Mutating a minibinder against 3-dehydroquinate dehydratase

The binder covers an exposed β-strand, a neighbouring helix and the loop between them on 3-dehydroquinate dehydratase from Bacteroidota. The surface mixes hydrophobic patches with many acidic side chains. All structures and binding outcomes here come from computation, and none is measured.

Target sequence: MNVFIINGVNLGQLGTREVDIYGHLSFDEYLRDLVNQYPDVNIDYLQEDDEGELAQAIAEARDYAGIILNPGAFTHTSVAVADAIRTTPCPVVEVHLSNIFGREPYRLRNMVSSYCIGSICGLGLDGYRLALEHILKKCSTR

Starting binder, 78 residues: SWRRDAFKNEAAIEALKEAAAKEFGVSVDELTLNAKFKGPDEPSIAGFRLSKPLPDGSPMVWAAKDKDGNIEPFTLPQ

Predicted complex (target, then binder):
Amino acid sequence: MNVFIINGVNLGQLGTREVDIYGHLSFDEYLRDLVNQYPDVNIDYLQEDDEGELAQAIAEARDYAGIILNPGAFTHTSVAVADAIRTTPCPVVEVHLSNIFGREPYRLRNMVSSYCIGSICGLGLDGYRLALEHILKKCSTR
Amino acid sequence: SWRRDAFKNEAAIEALKEAAAKEFGVSVDELTLNAKFKGPDEPSIAGFRLSKPLPDGSPMVWAAKDKDGNIEPFTLPQ
Repeated sequence: MNVFIINGVNLGQLGTREVDIYGHLSFDEYLRDLVNQYPDVNIDYLQEDDEGELAQAIAEARDYAGIILNPGAFTHTSVAVADAIRTTPCPVVEVHLSNIFGREPYRLRNMVSSYCIGSICGLGLDGYRLALEHILKKCSTR
Repeated sequence: SWRRDAFKNEAAIEALKEAAAKEFGVSVDELTLNAKFKGPDEPSIAGFRLSKPLPDGSPMVWAAKDKDGNIEPFTLPQ
């Protein structure tokens, strides 16, 4: 089983900037621990700051049971990312570390969520594990 | 384009696998690719599941390539 984890703009430094922003682990440390917890799952990971490259990686993804996508700021601005999610045959679970629904109404423009099978927000890095568990459960009930 | 080649760069993955196998005294045939983390031009980190855990119980071995091309094999704590 293959899962694709994709982090968008300004997400390459999650957990690497100051230790207290996203808990005690860098994202890379978190992700390696996640892979160890799921030895039967192949996990591919991409960090991509460029909108076009991010959109193309999503749109061209094949043979994944699911994509776990944190689109970063592109959530609010990117038709290209939204169109890529509509194009990919892979189901997409959206993840945000913070609670994006607690923000001002003008920041509620979400280009992405309506094309995802679901969204996980406000649960920090654990959102990636929860998204992975959902994808695994979905496949096991087939 | 980077996206087509980054996850399909078999030579880069094999170099990481060989380094991990050498460090931990196992055959490359005992290692199954389980994770690929993309660097700028190729996978820079890979995780390999062991067919049999190491004596300390570790189920996986890893290798990371730095910007200078040096490869560091490692395990994660249990």

Initially, the binder's first strand pairs with target I43 and Y45, its sheet faces the helix carrying target R32 and V35, and its first helix reaches target F4 and E53. Every mutation is in the binder. Each mutant is built from and compared with the reference, the best design so far.

1. What does K38->A do in the first strand? It is predicted to be harmless, and the reference stays. Alanine gives up lysine's packing against target L46 but keeps the backbone hydrogen bonding with target Y45. The main chain seems to be what matters here.

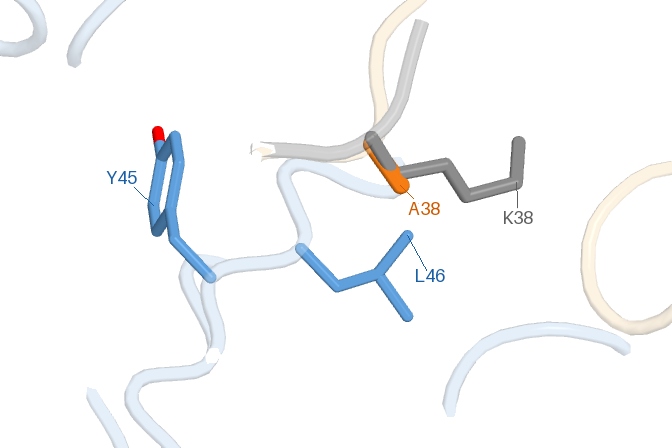
K38->A beside target Y45 and L46, with the old side chain gray, the new one orange and target residues blue. Dashes in these pictures mark polar contacts in a single prediction; the text follows the consensus of the predictions, so the two can differ.

2. What happens with G39->S, P40->E and E42->K in the following loop? Predicted affinity increases, and all three are carried forward. None of the old residues holds a steady contact. Now binder S39 grazes target Y45 and Q47, and binder K42 hydrogen-bonds to the backbone of target G12. Binder E40 makes a backbone hydrogen bond to target Q47 and rests on target D49, despite like charges there and at target E48. The added bonds may outweigh that repulsion, though no single mutation can be credited.

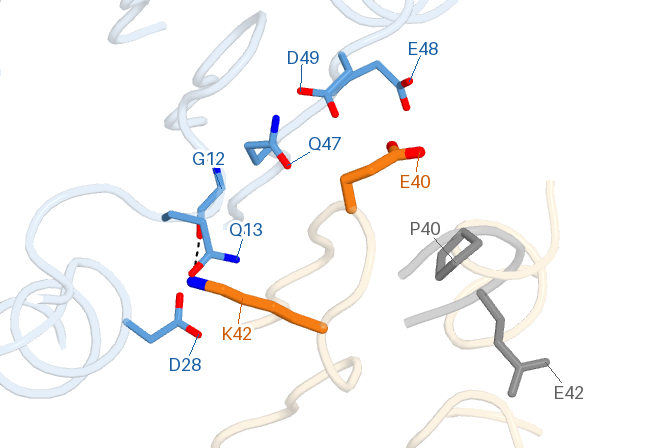
P40->E and E42->K near target G12, Q47, E48 and D49, with the old binder overlaid on the new pose.

3. How do K36->E, F37->Y and K38->R fare in the first strand? They bring a large predicted loss, with no reliable bound structure. In the reference, binder K36 forms a salt bridge with target D44, F37 nestles among target L31, R32, V35 and Y45, and K38 pairs through its backbone. An acid facing target D44 and a hydroxyl in a largely hydrophobic pocket are both plausible causes.

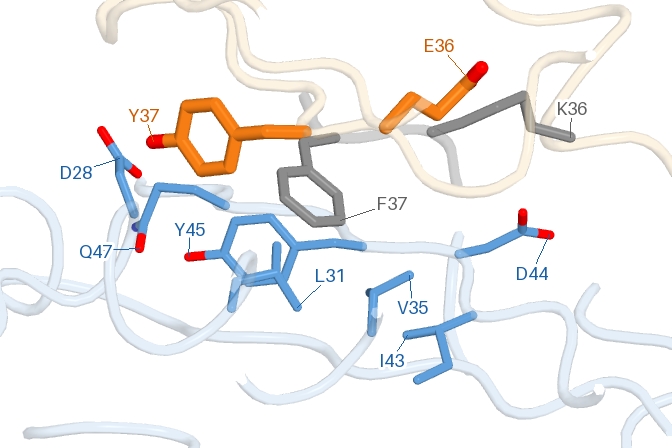
F37->Y and K36->E near target L31, V35, D44 and Y45.

4. What about F37->Q with M60->E in the third strand? Predicted affinity decreases sharply, and the binder cannot be placed with confidence. Both original side chains lie against target V35. Making them polar probably strips this hydrophobic patch of its cover, although their shares cannot be separated.

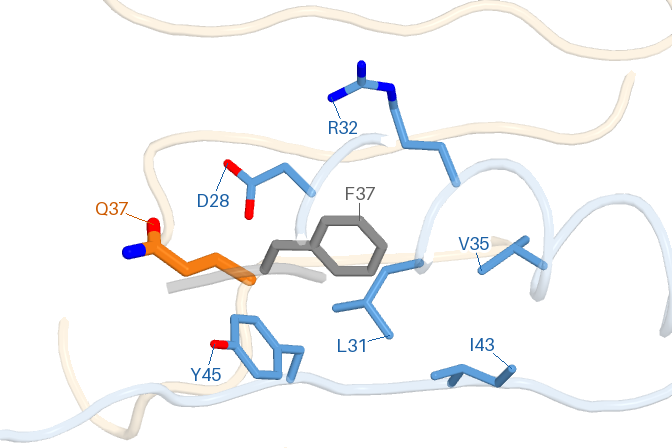
F37->Q overlaid on the reference pose, near target L31, R32, V35 and Y45.

5. What follows from F37->Y, M60->F and L76->V together? The mutant is far inferior by the score. Tyrosine keeps target L31 and Y45 but exchanges R32 and V35 for D28. Binder F60 extends from target V35 to N36 and P39, and V76 still meets target R32. Elsewhere, binder N34 and R49 gain polar contacts while K42 loses its bond to target G12. The altered seating of the ring at 37 may be costly, but the contacts do not clearly explain so large a drop.

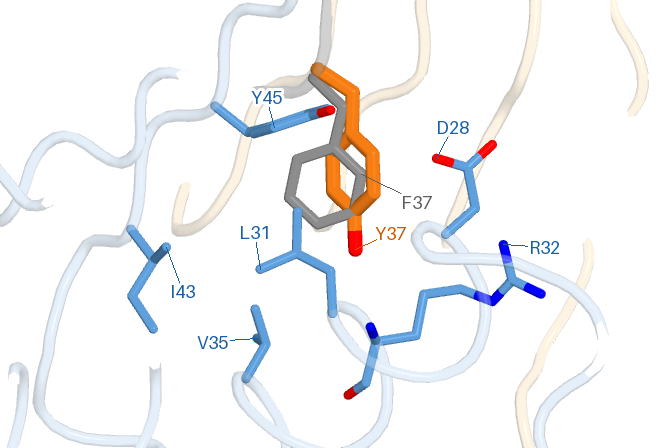
F37->Y among target D28, L31, R32, V35 and Y45.

6. What is the effect of R49->F in the second strand with W62->Q in the third? The pair is predicted to be very harmful, leaving the binding mode unresolved. Binder R49 normally rests on target P39 and hydrogen-bonds to its backbone, while W62 covers target R32 and V35. Phenylalanine cannot donate that bond, and glutamine offers much less surface than tryptophan.

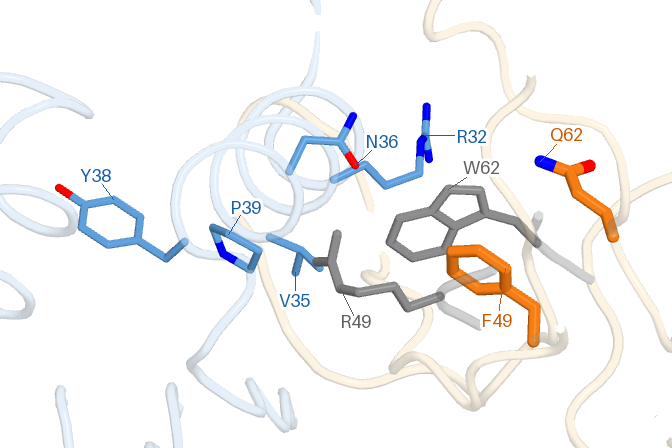
R49->F and W62->Q overlaid on the reference pose, near target R32, V35 and P39.

7. How does the binder respond to L33->D in the first strand and E40->Y in the loop? Predicted affinity falls steeply, and no dependable complex emerges. Binder L33 only brushes target N42, while E40 contacts target Q47 and D49. Aspartate might destabilize the strand, or tyrosine might crowd the loop, but the contacts do not settle the cause.

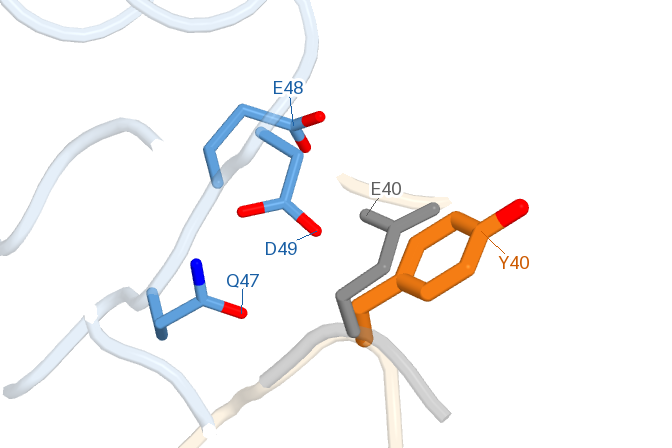
E40->Y beside target Q47, E48 and D49.

8. What comes of R3->Q in the first helix with R49->I? The result is a large predicted loss, without a trustworthy placement. Binder R3 has no lasting target contact in this reference. Suspicion therefore leans toward position 49, where isoleucine cannot hydrogen-bond to the backbone of target P39.

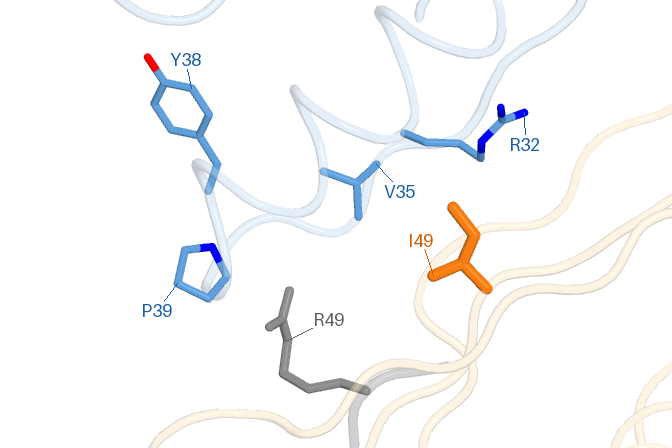
R49->I overlaid on the reference pose, near target V35, Y38 and P39.

9. What does R49->F do alone? Predicted affinity again decreases sharply, with no convincing bound arrangement. This mutation is thus enough for a loss like that of mutant 6. A ring could in principle stack on target P39, so the missing hydrogen-bond donor is a likely problem.

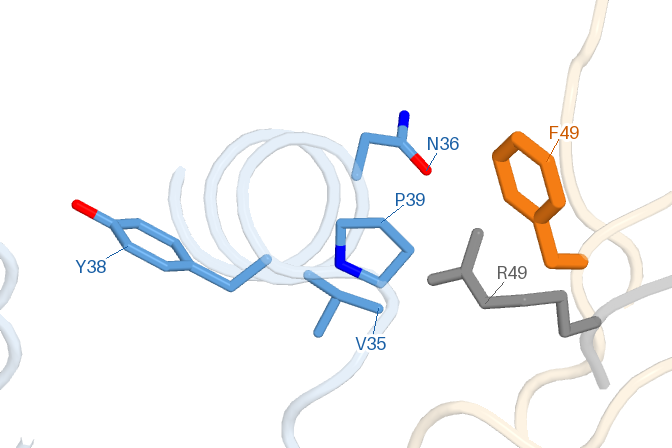
R49->F near target V35, N36, Y38 and P39.

10. And W62->E alone? It is predicted to be severely harmful, and the docking becomes uncertain. Glutamate might pair with target R32, but it cannot replace the broad ring lying across that residue and target V35. This position appears to need packing surface more than a complementary charge.

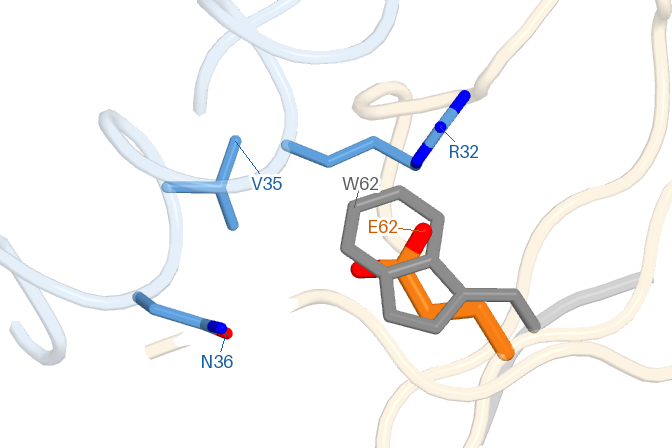
W62->E overlaid on the reference pose, near target R32, V35 and N36.

11. Where do I45->D in the second strand and L76->Q near the C-terminus lead? They give a large predicted loss and no well-defined complex. Binder I45 lightly touches target R32, and L76 packs against it. Glutamine may weaken that packing, or the short aspartate may suit the strand poorly. Neither is tested separately.

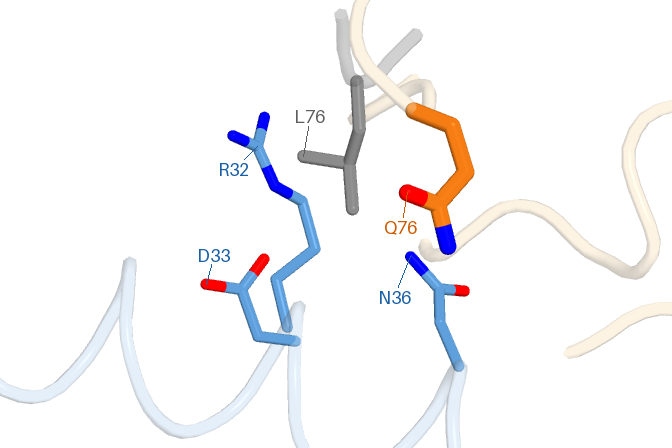
L76->Q near target R32, D33 and N36.

12. How do R4->I, K38->I and R49->N compare with the reference? The mutant is inferior by the score. Binder I4 skims target E60, where arginine has no stable contact. Binder I38 keeps the strand pairing and touches target L46, as does binder R3, but E40 leaves target D49. Binder N49 loses the packing on target P39 yet keeps the hydrogen bond, which may explain why this loss is milder than with phenylalanine or isoleucine there.

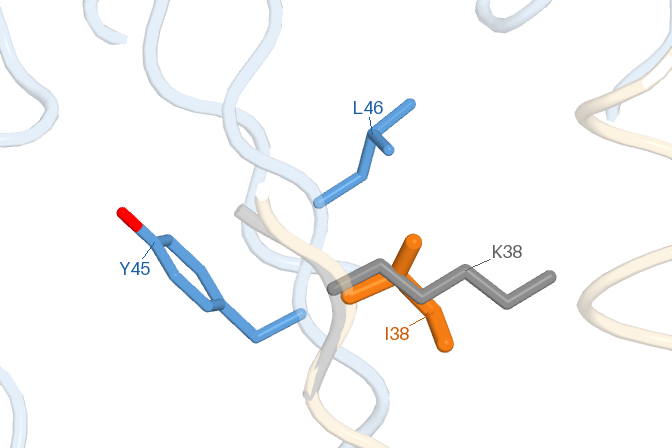
K38->I beside target Y45 and L46.

13. What does I45->E do by itself? It gives a predicted gain and joins the reference. A glancing contact with target R32 becomes a salt bridge, and binder R49 adds a hydrogen bond to target N36. These seem to outweigh new like-charge neighbours (binder E45 with target D28, binder K42 with target R32) and lost loop contacts to target G12, Q47 and D49. Glutamate may reach where the aspartate of mutant 11 cannot, though L76->Q clouds that comparison.

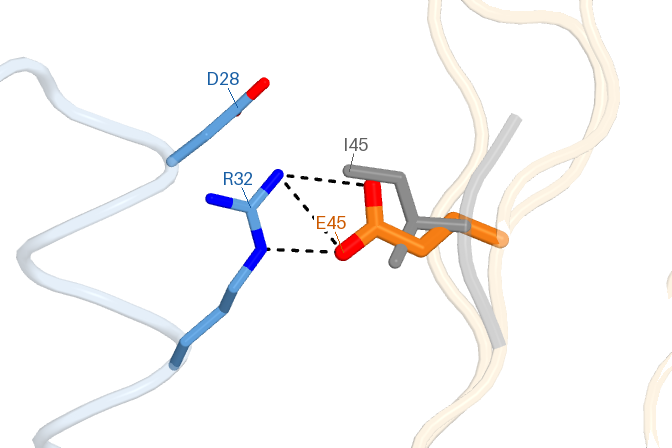
I45->E near target D28 and R32.

14. What happens when F7->M in the first helix accompanies K38->A? Predicted affinity increases, and both are kept. Phenylalanine packs against target F4 and Y45, whereas flexible methionine lies along target D44, Y45 and L46. Binder A38 releases target L46 but preserves the strand pairing, and binder S1 gains hydrogen bonds to target E48 and E53. The neutral result of mutant 1 points toward methionine, but it comes from a different background, and the two may cooperate.

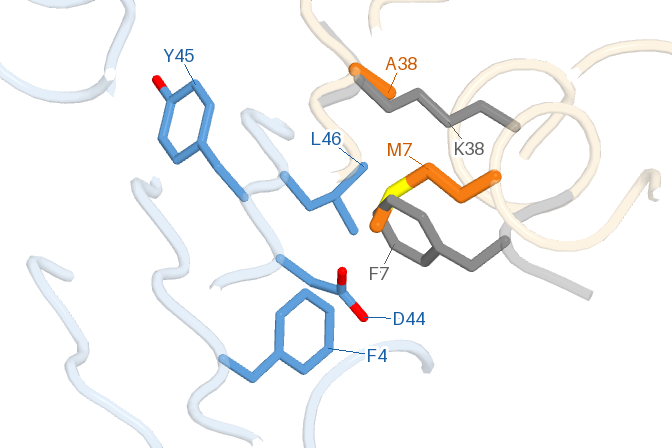
F7->M and K38->A beside target F4, D44, Y45 and L46.

15. What is the outcome of R4->H, F37->Q and A38->I? The set is predicted to be very harmful, and the binder shifts. In the current reference, binder R4 forms a salt bridge with target E53, hydrogen-bonds to Q56 and packs against L46, Q56 and A57. Histidine keeps none of this, and binder S1 also detaches. Binder Q37 retains only target Y45, while I38 meets target F4 and D44 but stops pairing with Q47. Weakening two anchors at once probably explains the size of the loss.

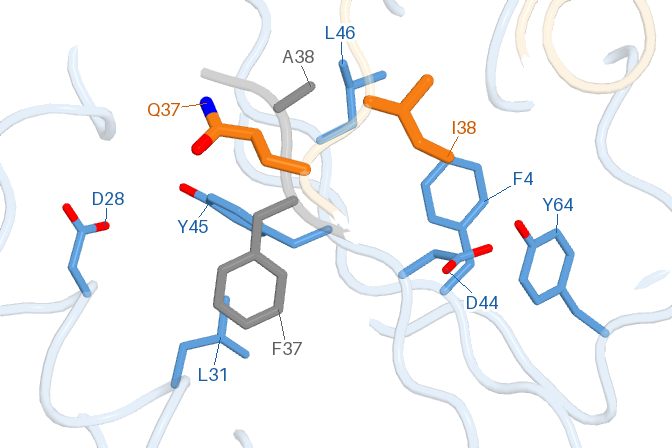
A38->I and F37->Q near target F4, L31, D44 and Y45.

16. Does K36->R make a difference? Predicted affinity is essentially unchanged, so lysine stays. Arginine preserves the salt bridge to target D44 and the pairing with target I43 and Y45, while the binder's N-terminal residues trade some contacts for others. Either positive side chain appears to serve.

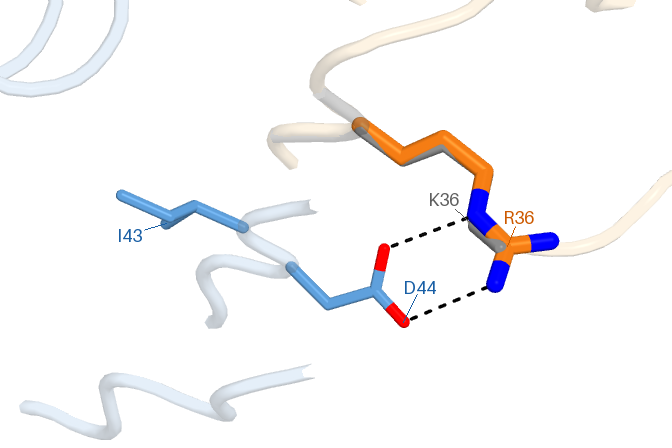
K36->R beside target I43 and D44.

17. What about K42->R with L76->Y? The pair is predicted to be harmless, and neither is adopted. Binder Y76 keeps leucine's contact with target R32, drops N36, and packs and hydrogen-bonds with target E29 and D33. Binder R42, replacing a lysine that grazes target D28, sits near the like-charged target R32, and binder M60 loses target N36. Gains and costs may cancel.

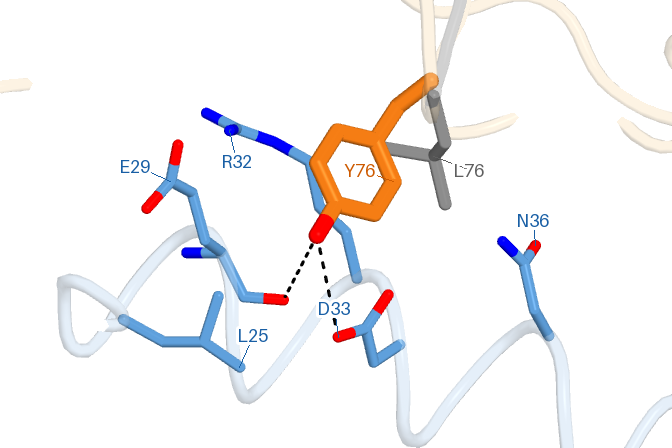
L76->Y near target E29, R32, D33 and N36.

18. How do R4->L, K36->E and S39->A fare? Predicted affinity decreases. Leucine loses all of binder R4's contacts, and binder S1 lets go of target E48 and E53. Binder E36 faces target D44 with a like charge and no longer pairs with I43, while A39, like serine, makes only faint contact. Losing two salt bridges is the likely cost, which a new one between binder K42 and target D28 does not offset.

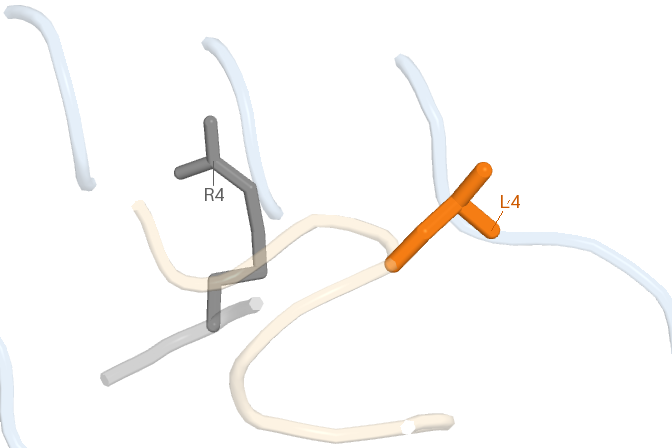
R4->L with the old binder overlaid on the new pose and no target residue close enough to draw.

19. What do F37->A and S39->A do together? They cause a large predicted loss, with no credible bound model. Binder S39 only just reaches target Y45 and Q47, and its replacement also appears in the milder mutant 18. The likelier cause is the hole left among target L31, R32, V35 and Y45 when the ring goes.

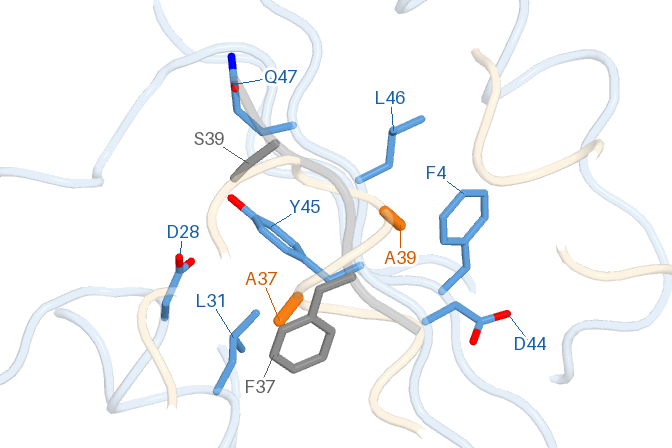
F37->A and S39->A overlaid on the reference pose, near target L31, Y45 and Q47.

The best design is mutant 14, carrying F7->M, K38->A, G39->S, P40->E, E42->K and I45->E. It is far superior to the start by the score, and its interface is modelled with confidence.

Final binder: SWRRDAMKNEAAIEALKEAAAKEFGVSVDELTLNAKFASEDKPSEAGFRLSKPLPDGSPMVWAAKDKDGNIEPFTLPQ

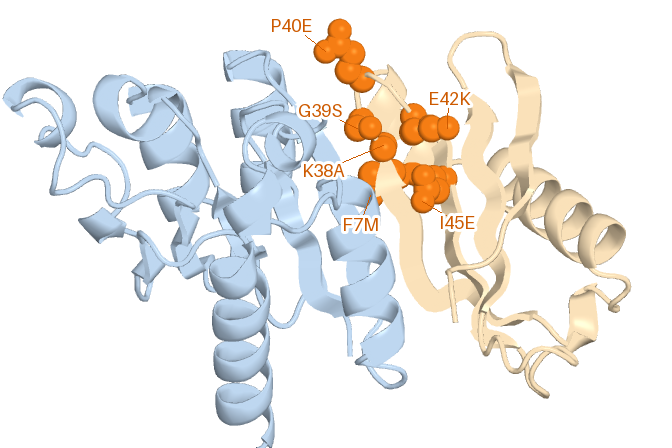
The final complex, with the target pale blue, the binder pale orange and side chains that differ from the start as orange spheres.

The predictions favor a binder strand that pairs with target I43, Y45 and Q47, beside a hydrophobic cover for target R32 and V35. That cover centres on binder F37 and W62, supported by M60, F74 and L76. Every mutant replacing F37 fares far worse, though always alongside other mutations. Binder position 38 can be as small as alanine, and that pairs well with methionine at 7 along the target strand.

Around this core, the predictions favor lysine or arginine at binder 36 for target D44, glutamate at 45 for target R32, and arginine at 49 to hydrogen-bond with the target backbone around V35 and P39. Binder R4 appears useful against target E53, and the S39, E40 and K42 loop is favored as a set. They argue against an acid facing target D44, purely hydrophobic side chains at binder 49, and small or polar replacements for the rings at 37 and 62.